# Nanobody design against an ArsR/SmtB family transcription factor

The target was an ArsR/SmtB family transcription factor from Thiolapillus sp.

Target sequence, possibly a single domain: MRDEHACVYYSINLTNNRADVEVRMSVGNFKKALFAQFARVAKALSNGHRLELLEFLVQSERSVDALAKLSGLSVANTSQHLQQLRQAGLVRSRKEGQKVIYRISGNDVPPLLNAVREVAERHLADVQQLIQSYLTVKDNLEPLPAEELL

Starting nanobody, numbered sequentially along the chain: QVQLVESGGGSVQAGGSLRLSCVASGDISSIKQYGWFRQAPGKEREGVAALLTGSGTTYYADSVKGRFTVSLDNAKNTVYLQMNSLKPEDTALYYCAALDLHLSLYSMQRFASYWGQGTQVTVSA

Computed backbone of the complex, before any changes:
């Protein structure tokens, strides 16, 4: 039996400035639209600077200026990345005087970041090599007693 | 140099509870992460839980999530593992570990700089 079109009906109500949109689509079109929304979240994570900003925000909420200093980016570039994270629902912001403070949007963000970390550490040889190289350099840089220092 | 000393192990019946302690001493200011690991006889050591020292963020293996809680008392430099609803498969030698880098539980097992000697947990049916 050949496939049948299934219409998925959505209503977004514009009452009091809320959108009321009547949409009819097949089940296949619904799945594509839904996965496109999931992809927005994943796309926000597809940048090393944004991942680092999220890690700082898991530690604590922070101002844009503090995040720029921690990440080594300009304030403007940091703000642009934070807006992309906000548009993907990964962070929230508030004004506090003249500062804008960012925080993670919910308790489901840290597990998401941990899942990305675990996949990369288990399956990417370059990640394992980076960790090993860091640990080797750190061990070689540990101070030894020197008469000129004391 | 960091020293880690575990305590609080023992024998308990299934469904019971234990709290493990890990006291950290020495040059601990650089420690970014503590972790709990366990090794059952004939098995490889596996990660149980980890805690970031700065934020207090915690991570758990799927097998213990919802039953175990890791915490840190900064004043005492002591990491705790509260183990509830214990099962016979939780029987293992439990180790505390520390690292000056944030890694997953998987990588922390390979790369952790400091390990305790372990404390035995035995859960009888």
């Amino acid at each position: 039996m050949r496939d049948e079109h299934a219409c998925v009906y959505y209503s977004i109500n514009l009452t009091n400035n809320r959108a009321d949109v009547e949409v009819r689509m097949s089940v296949g079109n619904f799945k594509k639209a839904l996965f496109a929304q999931f992809a927005r979240v994943a796309k926000a994570l597809s940048n090393g600077h944004r991942l680092e900003l999220l890690e700082f925000l898991v530690q604590s909420e922070r101002s844009v200026d503090a995040l720029a200093k921690l990440s080594g980016l300009s304030v403007a570039n940091t703000s642009q990345h934070l807006q992309q994270l906000r548009q993907a629902g990964l962070v929230r912001s508030r004004k506090e005087g003249q500062k804008v403070i960012y925080r993670i949007s919910g308790n489901d963000v840290p597990p998401l970041l941990n899942a990305v970390r675990e996949v990369a550490e288990r399956h990417l040889a370059d990640v394992q090599q980076l960790i090993q190289s860091y640990l080797t350099v750190k061990d070689n840089l540990e101070p030894l007693p020197a008469e000129e220092l004391l | 140099q960091v020293q880690l000393v575990e305590s609080g192990g023992g024998s308990v019946q299934a469904g019971g509870s234990l709290r493990l302690s890990c006291v950290a001493s020495g040059d601990i200011s650089s420690i970014k992460q503590y972790g709990w690991f366990r090794q059952a006889p004939g098995k490889e050591r596996e990660g149980v839980a980890a805690l970031l020292t700065g934020s207090g963020t915690t991570y758990y293996a799927d097998s213990v999530k919802g039953r175990f809680t890791v915490s840190l008392d900064n004043a005492k430099n002591t990491v705790y593992l509260q183990m509830n609803s214990l099962k016979p498969e939780d029987t293992a030698l439990y180790y505390c570990a520390a690292l000056d880098l944030h890694l997953s539980l998987y990588s922390m097992q390979r790369f952790a700089s400091y390990w305790g000697q372990g404390t035995q947990v035995t859960v009888s049916a």

All structures and binding outcomes described here came from computation, not experiment.

## Step 1: F111K

F111K, in CDR3, left predicted binding essentially unchanged. Neither version could be placed reliably on the target, so the exchange of a ring for a charge revealed little. The starting design remained the parent sequence.

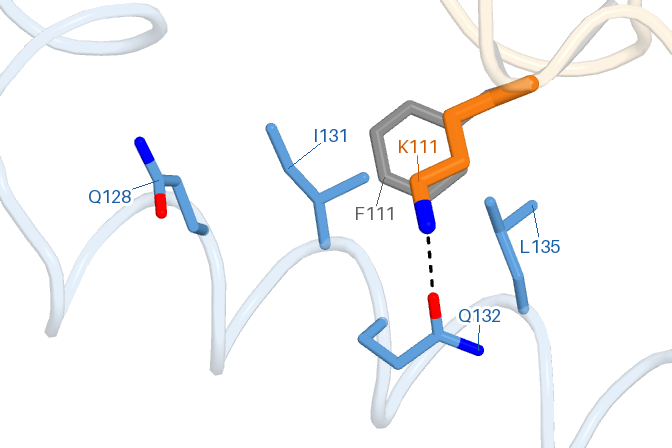
F111K near target Gln128, Ile131, Gln132 and Leu135, with the old side chain gray, the new one orange and target residues blue. Only one of the repeated predictions is pictured each time, with dashes for its possible hydrogen bonds; some don't hold up in repeat predictions, and the text doesn't count them.

## Step 2: S107A

The CDR3 mutation S107A was predicted to bind better and entered the parent sequence. A defined binding mode emerged, with Ala107 against target Glu121. A methyl group may suit the aliphatic stem of that glutamate better than a hydroxyl does.

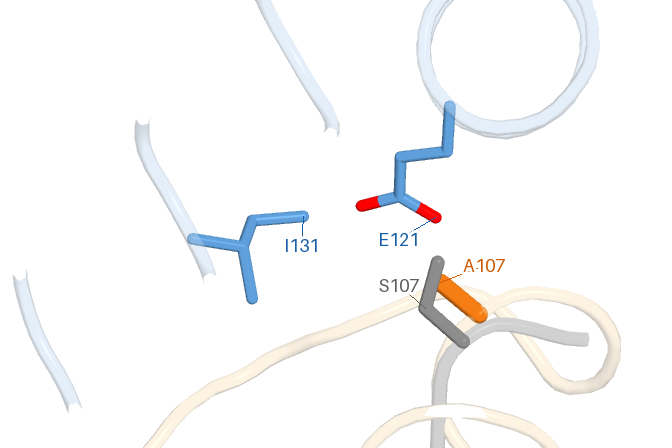
S107A with target Glu121 and Ile131.

## Step 3: H102I

The calculation was indifferent to H102I, in CDR3, and the parent sequence was retained. His102 had packed and hydrogen-bonded against target Arg117, whereas Ile102 lay on target Glu55 and Gln59. In CDR2, Ser55 gained a hydrogen bond to the backbone of target Val58, and Thr57 reached target Pro110. Gains and losses apparently balanced.

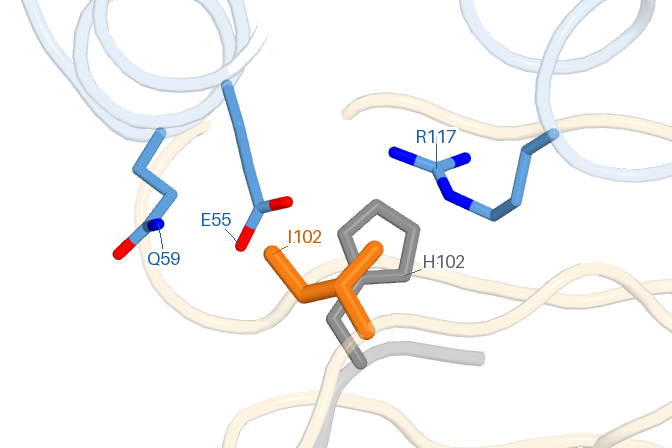
H102I with target Glu55, Gln59 and Arg117.

## Step 4: H102F+A107S

H102F+A107S was strongly disfavored by the calculation and was discarded. No reliable complex formed in the model. Phenylalanine lacks the ring nitrogens available to His102 for bonding with target Arg117, but reverting Ala107 also undid the earlier gain, so either mutation could have been responsible.

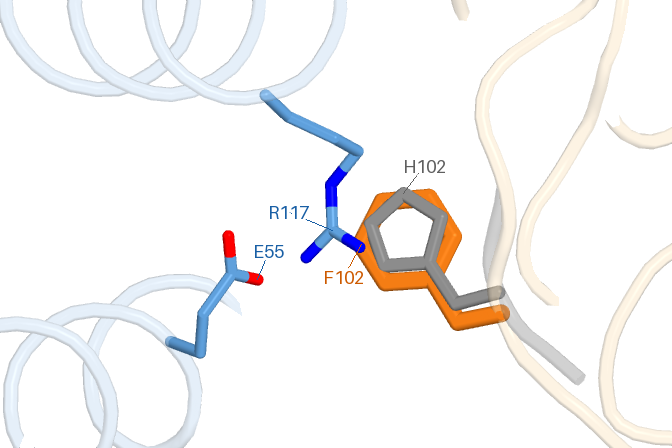
H102F with target Glu55 and Arg117.

## Step 5: S55G+H102I

S55G+H102I was expected to enhance affinity and became the parent sequence. Ser55 had rested on target Gln59; Gly55 instead formed a backbone-to-backbone hydrogen bond with it. Ile102 again left target Arg117 for Glu55 and Gln59, and binder Thr57 settled on target Val58. Because H102I alone had been neutral, the gain pointed to glycine, at least alongside Ile102. Removing the side chain probably let the two backbones approach.

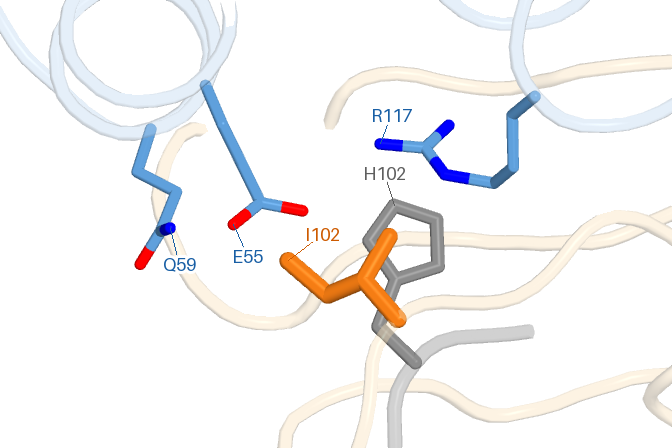
H102I with target Glu55, Gln59 and Arg117.

## Step 6: L52Y+G54N+Y59T

The CDR2 variant L52Y+G54N+Y59T was predicted to bind far worse and was dropped. Leu52 had only grazed target Val58, whereas Tyr52 covered target Glu55, Val58 and Gln59 and hydrogen-bonded to Arg117, which binder Ile102 now also touched. Position 54 remained peripheral. Thr59 kept target Asn114 but lost Pro110. Removing a ring from that proline may have been costly, though the added contacts left the size of the decline unexplained.

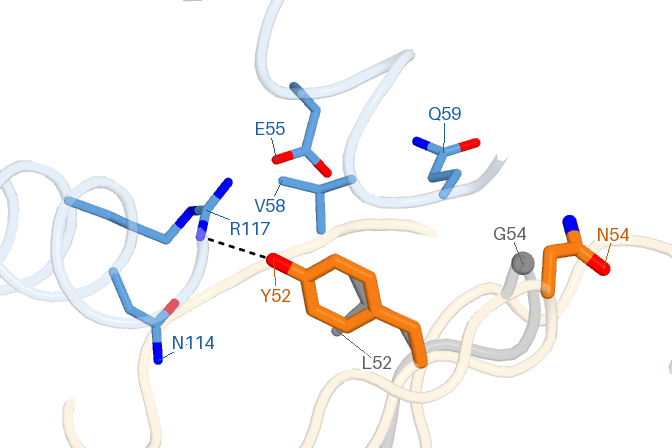
L52Y+G54N with target Glu55, Val58, Gln59, Asn114 and Arg117.

## Step 7: D100I+S104N

A large reduction in affinity was expected for D100I+S104N, which was rejected. The variant had no dependable placement. In the parent sequence, Asp100 formed a salt bridge with target Lys138, while Ser104 packed on target Glu118 and hydrogen-bonded to Glu121. Isoleucine cannot supply the charge, and asparagine may have been too large for the serine's position.

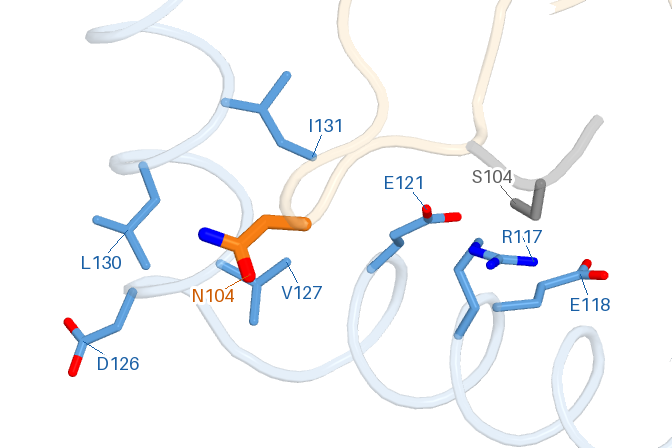
S104N laid onto the earlier design's pose, near target Arg117, Glu118 and Glu121.

## Step 8: F111Y

F111Y was disfavored by the calculation and was not kept. Both rings lay on target Ile131, Gln132 and Leu135, but binder Arg110 lost its hydrogen bond to target Gln128. The added hydroxyl presumably fitted this largely nonpolar patch poorly and disturbed the neighboring residue.

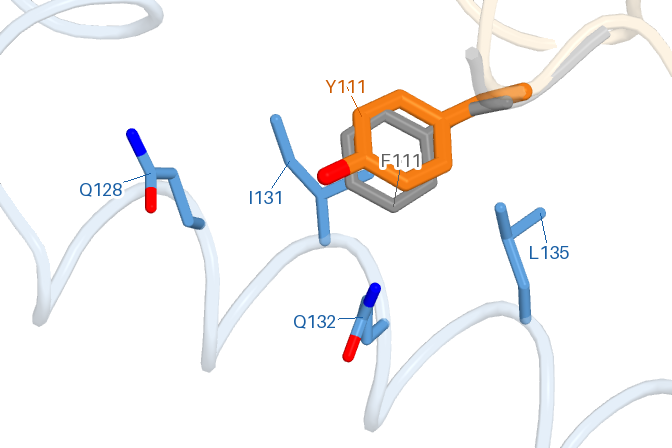
F111Y with target Gln128, Ile131, Gln132 and Leu135.

## Step 9: Y59F+I102V+S104N

Y59F+I102V+S104N was predicted to bind much worse, leaving the parent sequence in place. Without a credible complex, the individual effects could not be traced. The mutations removed a hydroxyl near target Pro110 and Asn114, shortened the side chain on target Glu55 and Gln59, and replaced the serine bonded to target Glu121. Its recurrence here cast suspicion on S104N, without isolating it.

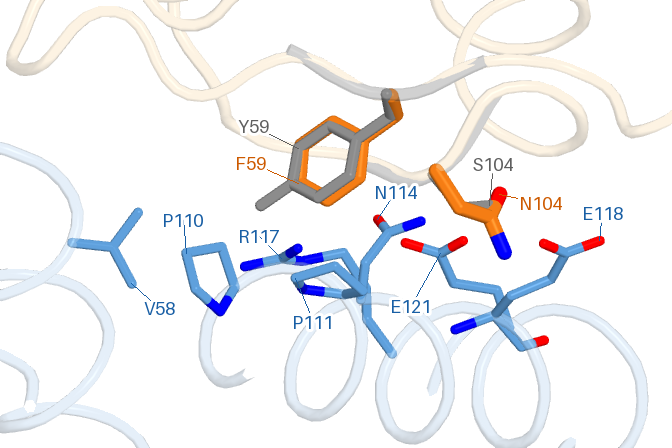
S104N+Y59F laid onto the earlier design's pose, near target Pro110, Asn114, Glu118 and Glu121.

## Step 10: G55Y+L101P+Y106F

The calculation strongly disfavored G55Y+L101P+Y106F, and it was set aside. The binding mode became uncertain. Tyrosine may have obstructed the backbone approach to target Gln59, while proline constrained CDR3 where Leu101 had contacted target Tyr134. Y106F removed only a hydroxyl from the ring lying on target Glu118, Glu121 and Arg122.

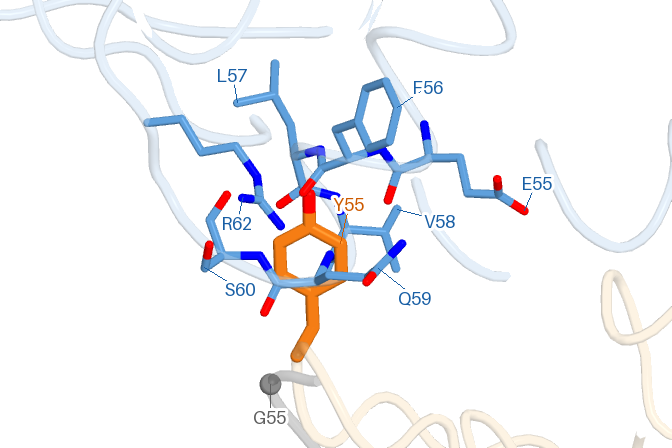
G55Y laid onto the earlier design's pose, near target Glu55, Val58 and Gln59.

## Step 11: L99I+Y106F+R110K

Enhanced affinity was expected from L99I+Y106F+R110K, and all three CDR3 mutations joined the parent sequence. Each preserved its target partners: Ile99 packed on Leu135, Phe106 on Glu118, Glu121 and Arg122, and Lys110 hydrogen-bonded to Gln128. The contacts therefore did not explain the gain, although they suggested that the hydroxyl of binder Tyr106 was dispensable.

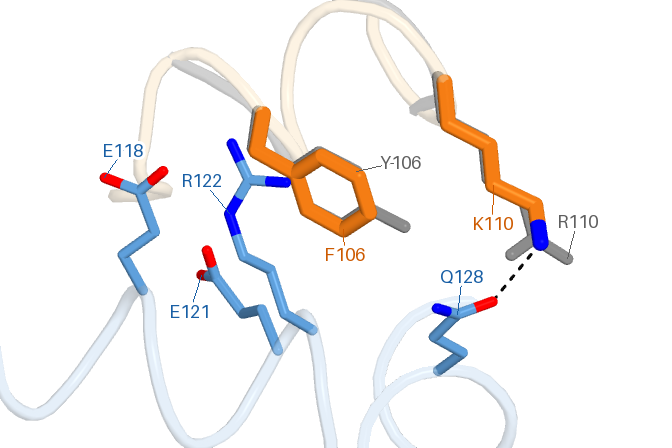
Y106F+R110K with target Glu118, Glu121, Arg122 and Gln128.

## Step 12: F106G+K110R

F106G+K110R was predicted to bind far worse and was abandoned. Gly106 made no persistent contact, Arg110 only brushed target Gln128, and binder Leu103 gained contact with target Glu121. Since earlier parent sequences had tolerated arginine, the likelier cause was loss of the ring covering the stems of target Glu118, Glu121 and Arg122.

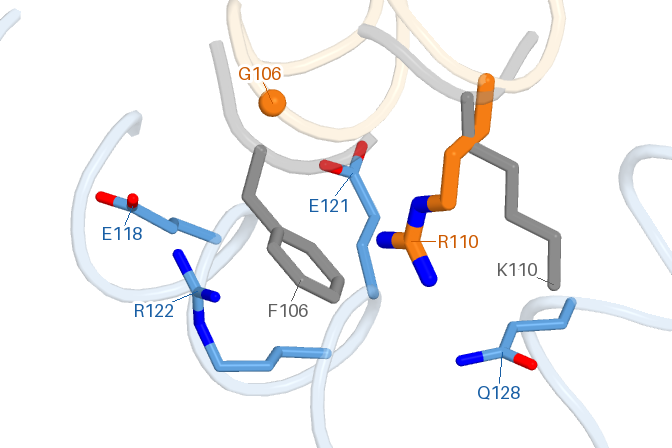
F106G+K110R with target Glu118, Glu121, Arg122 and Gln128.

## Step 13: T57K+I102E

T57K+I102E was expected to reduce affinity sharply and was not adopted. Lys57 gave up the threonine's packing and hydrogen bond at target Val58 for a salt bridge with target Glu55, but sat near target Arg117. Conversely, Glu102 paired with Arg117 but approached Glu55. Each new charge thus met both attraction and repulsion, probably offsetting its benefit. Binder Tyr59, Ile99 and Phe106 also lost target Pro110, Leu135 and Glu118, respectively.

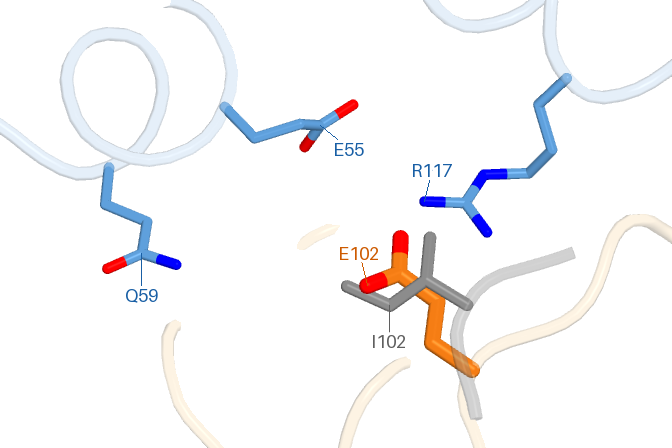
I102E with target Glu55, Gln59 and Arg117.

## Step 14: Y59F

Y59F made no appreciable difference to predicted binding, so tyrosine stayed. Phe59 still packed on target Pro110 and Asn114, although binder Thr57 lost its hydrogen bond to the backbone of target Val58. The ring appeared to matter more than its hydroxyl.

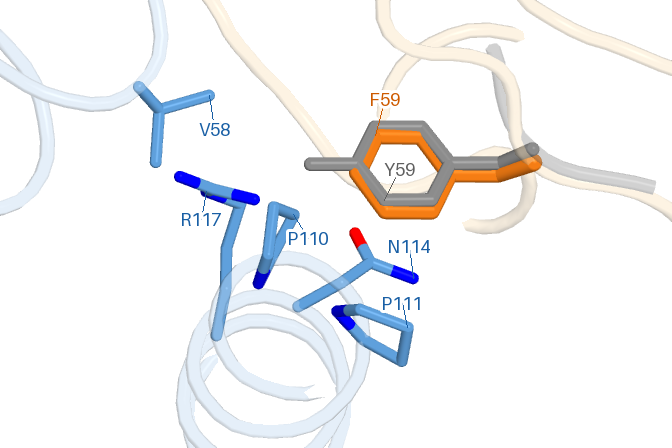
Y59F with target Val58, Pro110 and Asn114.

## Step 15: T57I+I102P+A107S

T57I+I102P+A107S was heavily disfavored by the calculation and was discarded. Ile57 still touched target Val58 but had no hydroxyl for its backbone. Pro102 exchanged packing on target Glu55 and Gln59 for a backbone hydrogen bond to Arg117, and Ser107 added a hydrogen bond to target Glu121. These bonds apparently failed to compensate, as binder Tyr59 and Phe106 also separated from target Pro110 and Glu118.

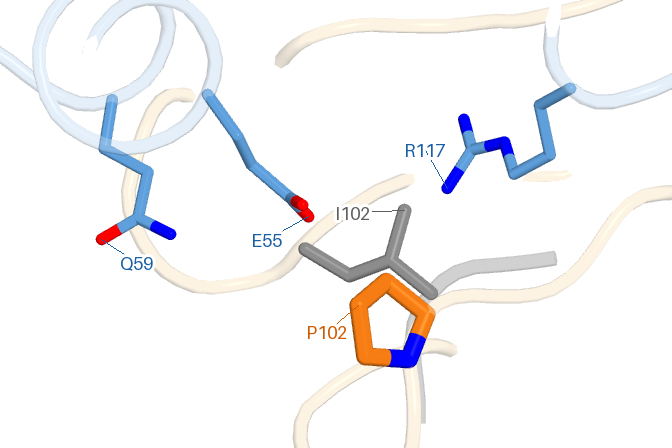
I102P with target Glu55, Gln59 and Arg117.

## Step 16: I102E+S113W

Much weaker binding was predicted for I102E+S113W, which was likewise rejected. The model gave no trustworthy arrangement. Glu102 may again have been repelled by target Glu55, and tryptophan added considerable bulk where binder Ser113 had only skimmed target Leu135.

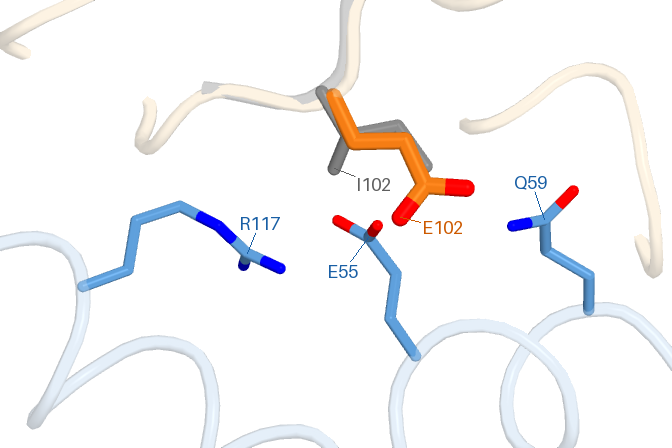
I102E laid onto the earlier design's pose, near target Glu55, Gln59 and Arg117.

## The final design and the target's preferences

The best design, from step 11, carried S55G+L99I+H102I+Y106F+S107A+R110K. It was predicted to bind far better than the starting nanobody, with moderate confidence in the modelled interface.

Final sequence: QVQLVESGGGSVQAGGSLRLSCVASGDISSIKQYGWFRQAPGKEREGVAALLTGGGTTYYADSVKGRFTVSLDNAKNTVYLQMNSLKPEDTALYYCAAIDLILSLFAMQKFASYWGQGTQVTVSA

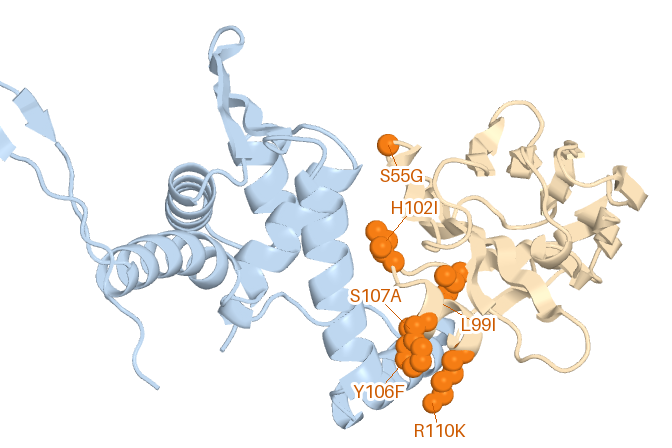
The final complex, with the target pale blue, the binder pale orange and side chains differing from the start as orange spheres.

The predictions favored close, largely nonpolar coverage of the target's helices, secured by a few polar contacts. In CDR2, this meant glycine at 55 against the backbone of target Gln59, threonine at 57 beside target Val58, and an aromatic ring at 59 over target Pro110 and Asn114.

In CDR3, binder Ile99, Leu101, Leu103 and Phe111 covered the patch formed by target Ile131, Tyr134 and Leu135, while Ile102 rested on target Glu55 and Gln59. Around target Glu121, the calculation favored a ring at binder position 106 and alanine at 107. The polar anchors were Asp100 to target Lys138, Ser104 to target Glu121 and Lys110 to target Gln128, although none was tested alone.

The predictions argued against a hydroxyl on the ring at binder position 111. Less decisively, because the mutations came in combination, they disfavored charges between target Glu55 and Arg117, bulk at binder positions 55 and 104, proline at 101 or 102, and loss of the ring at 59 or 106.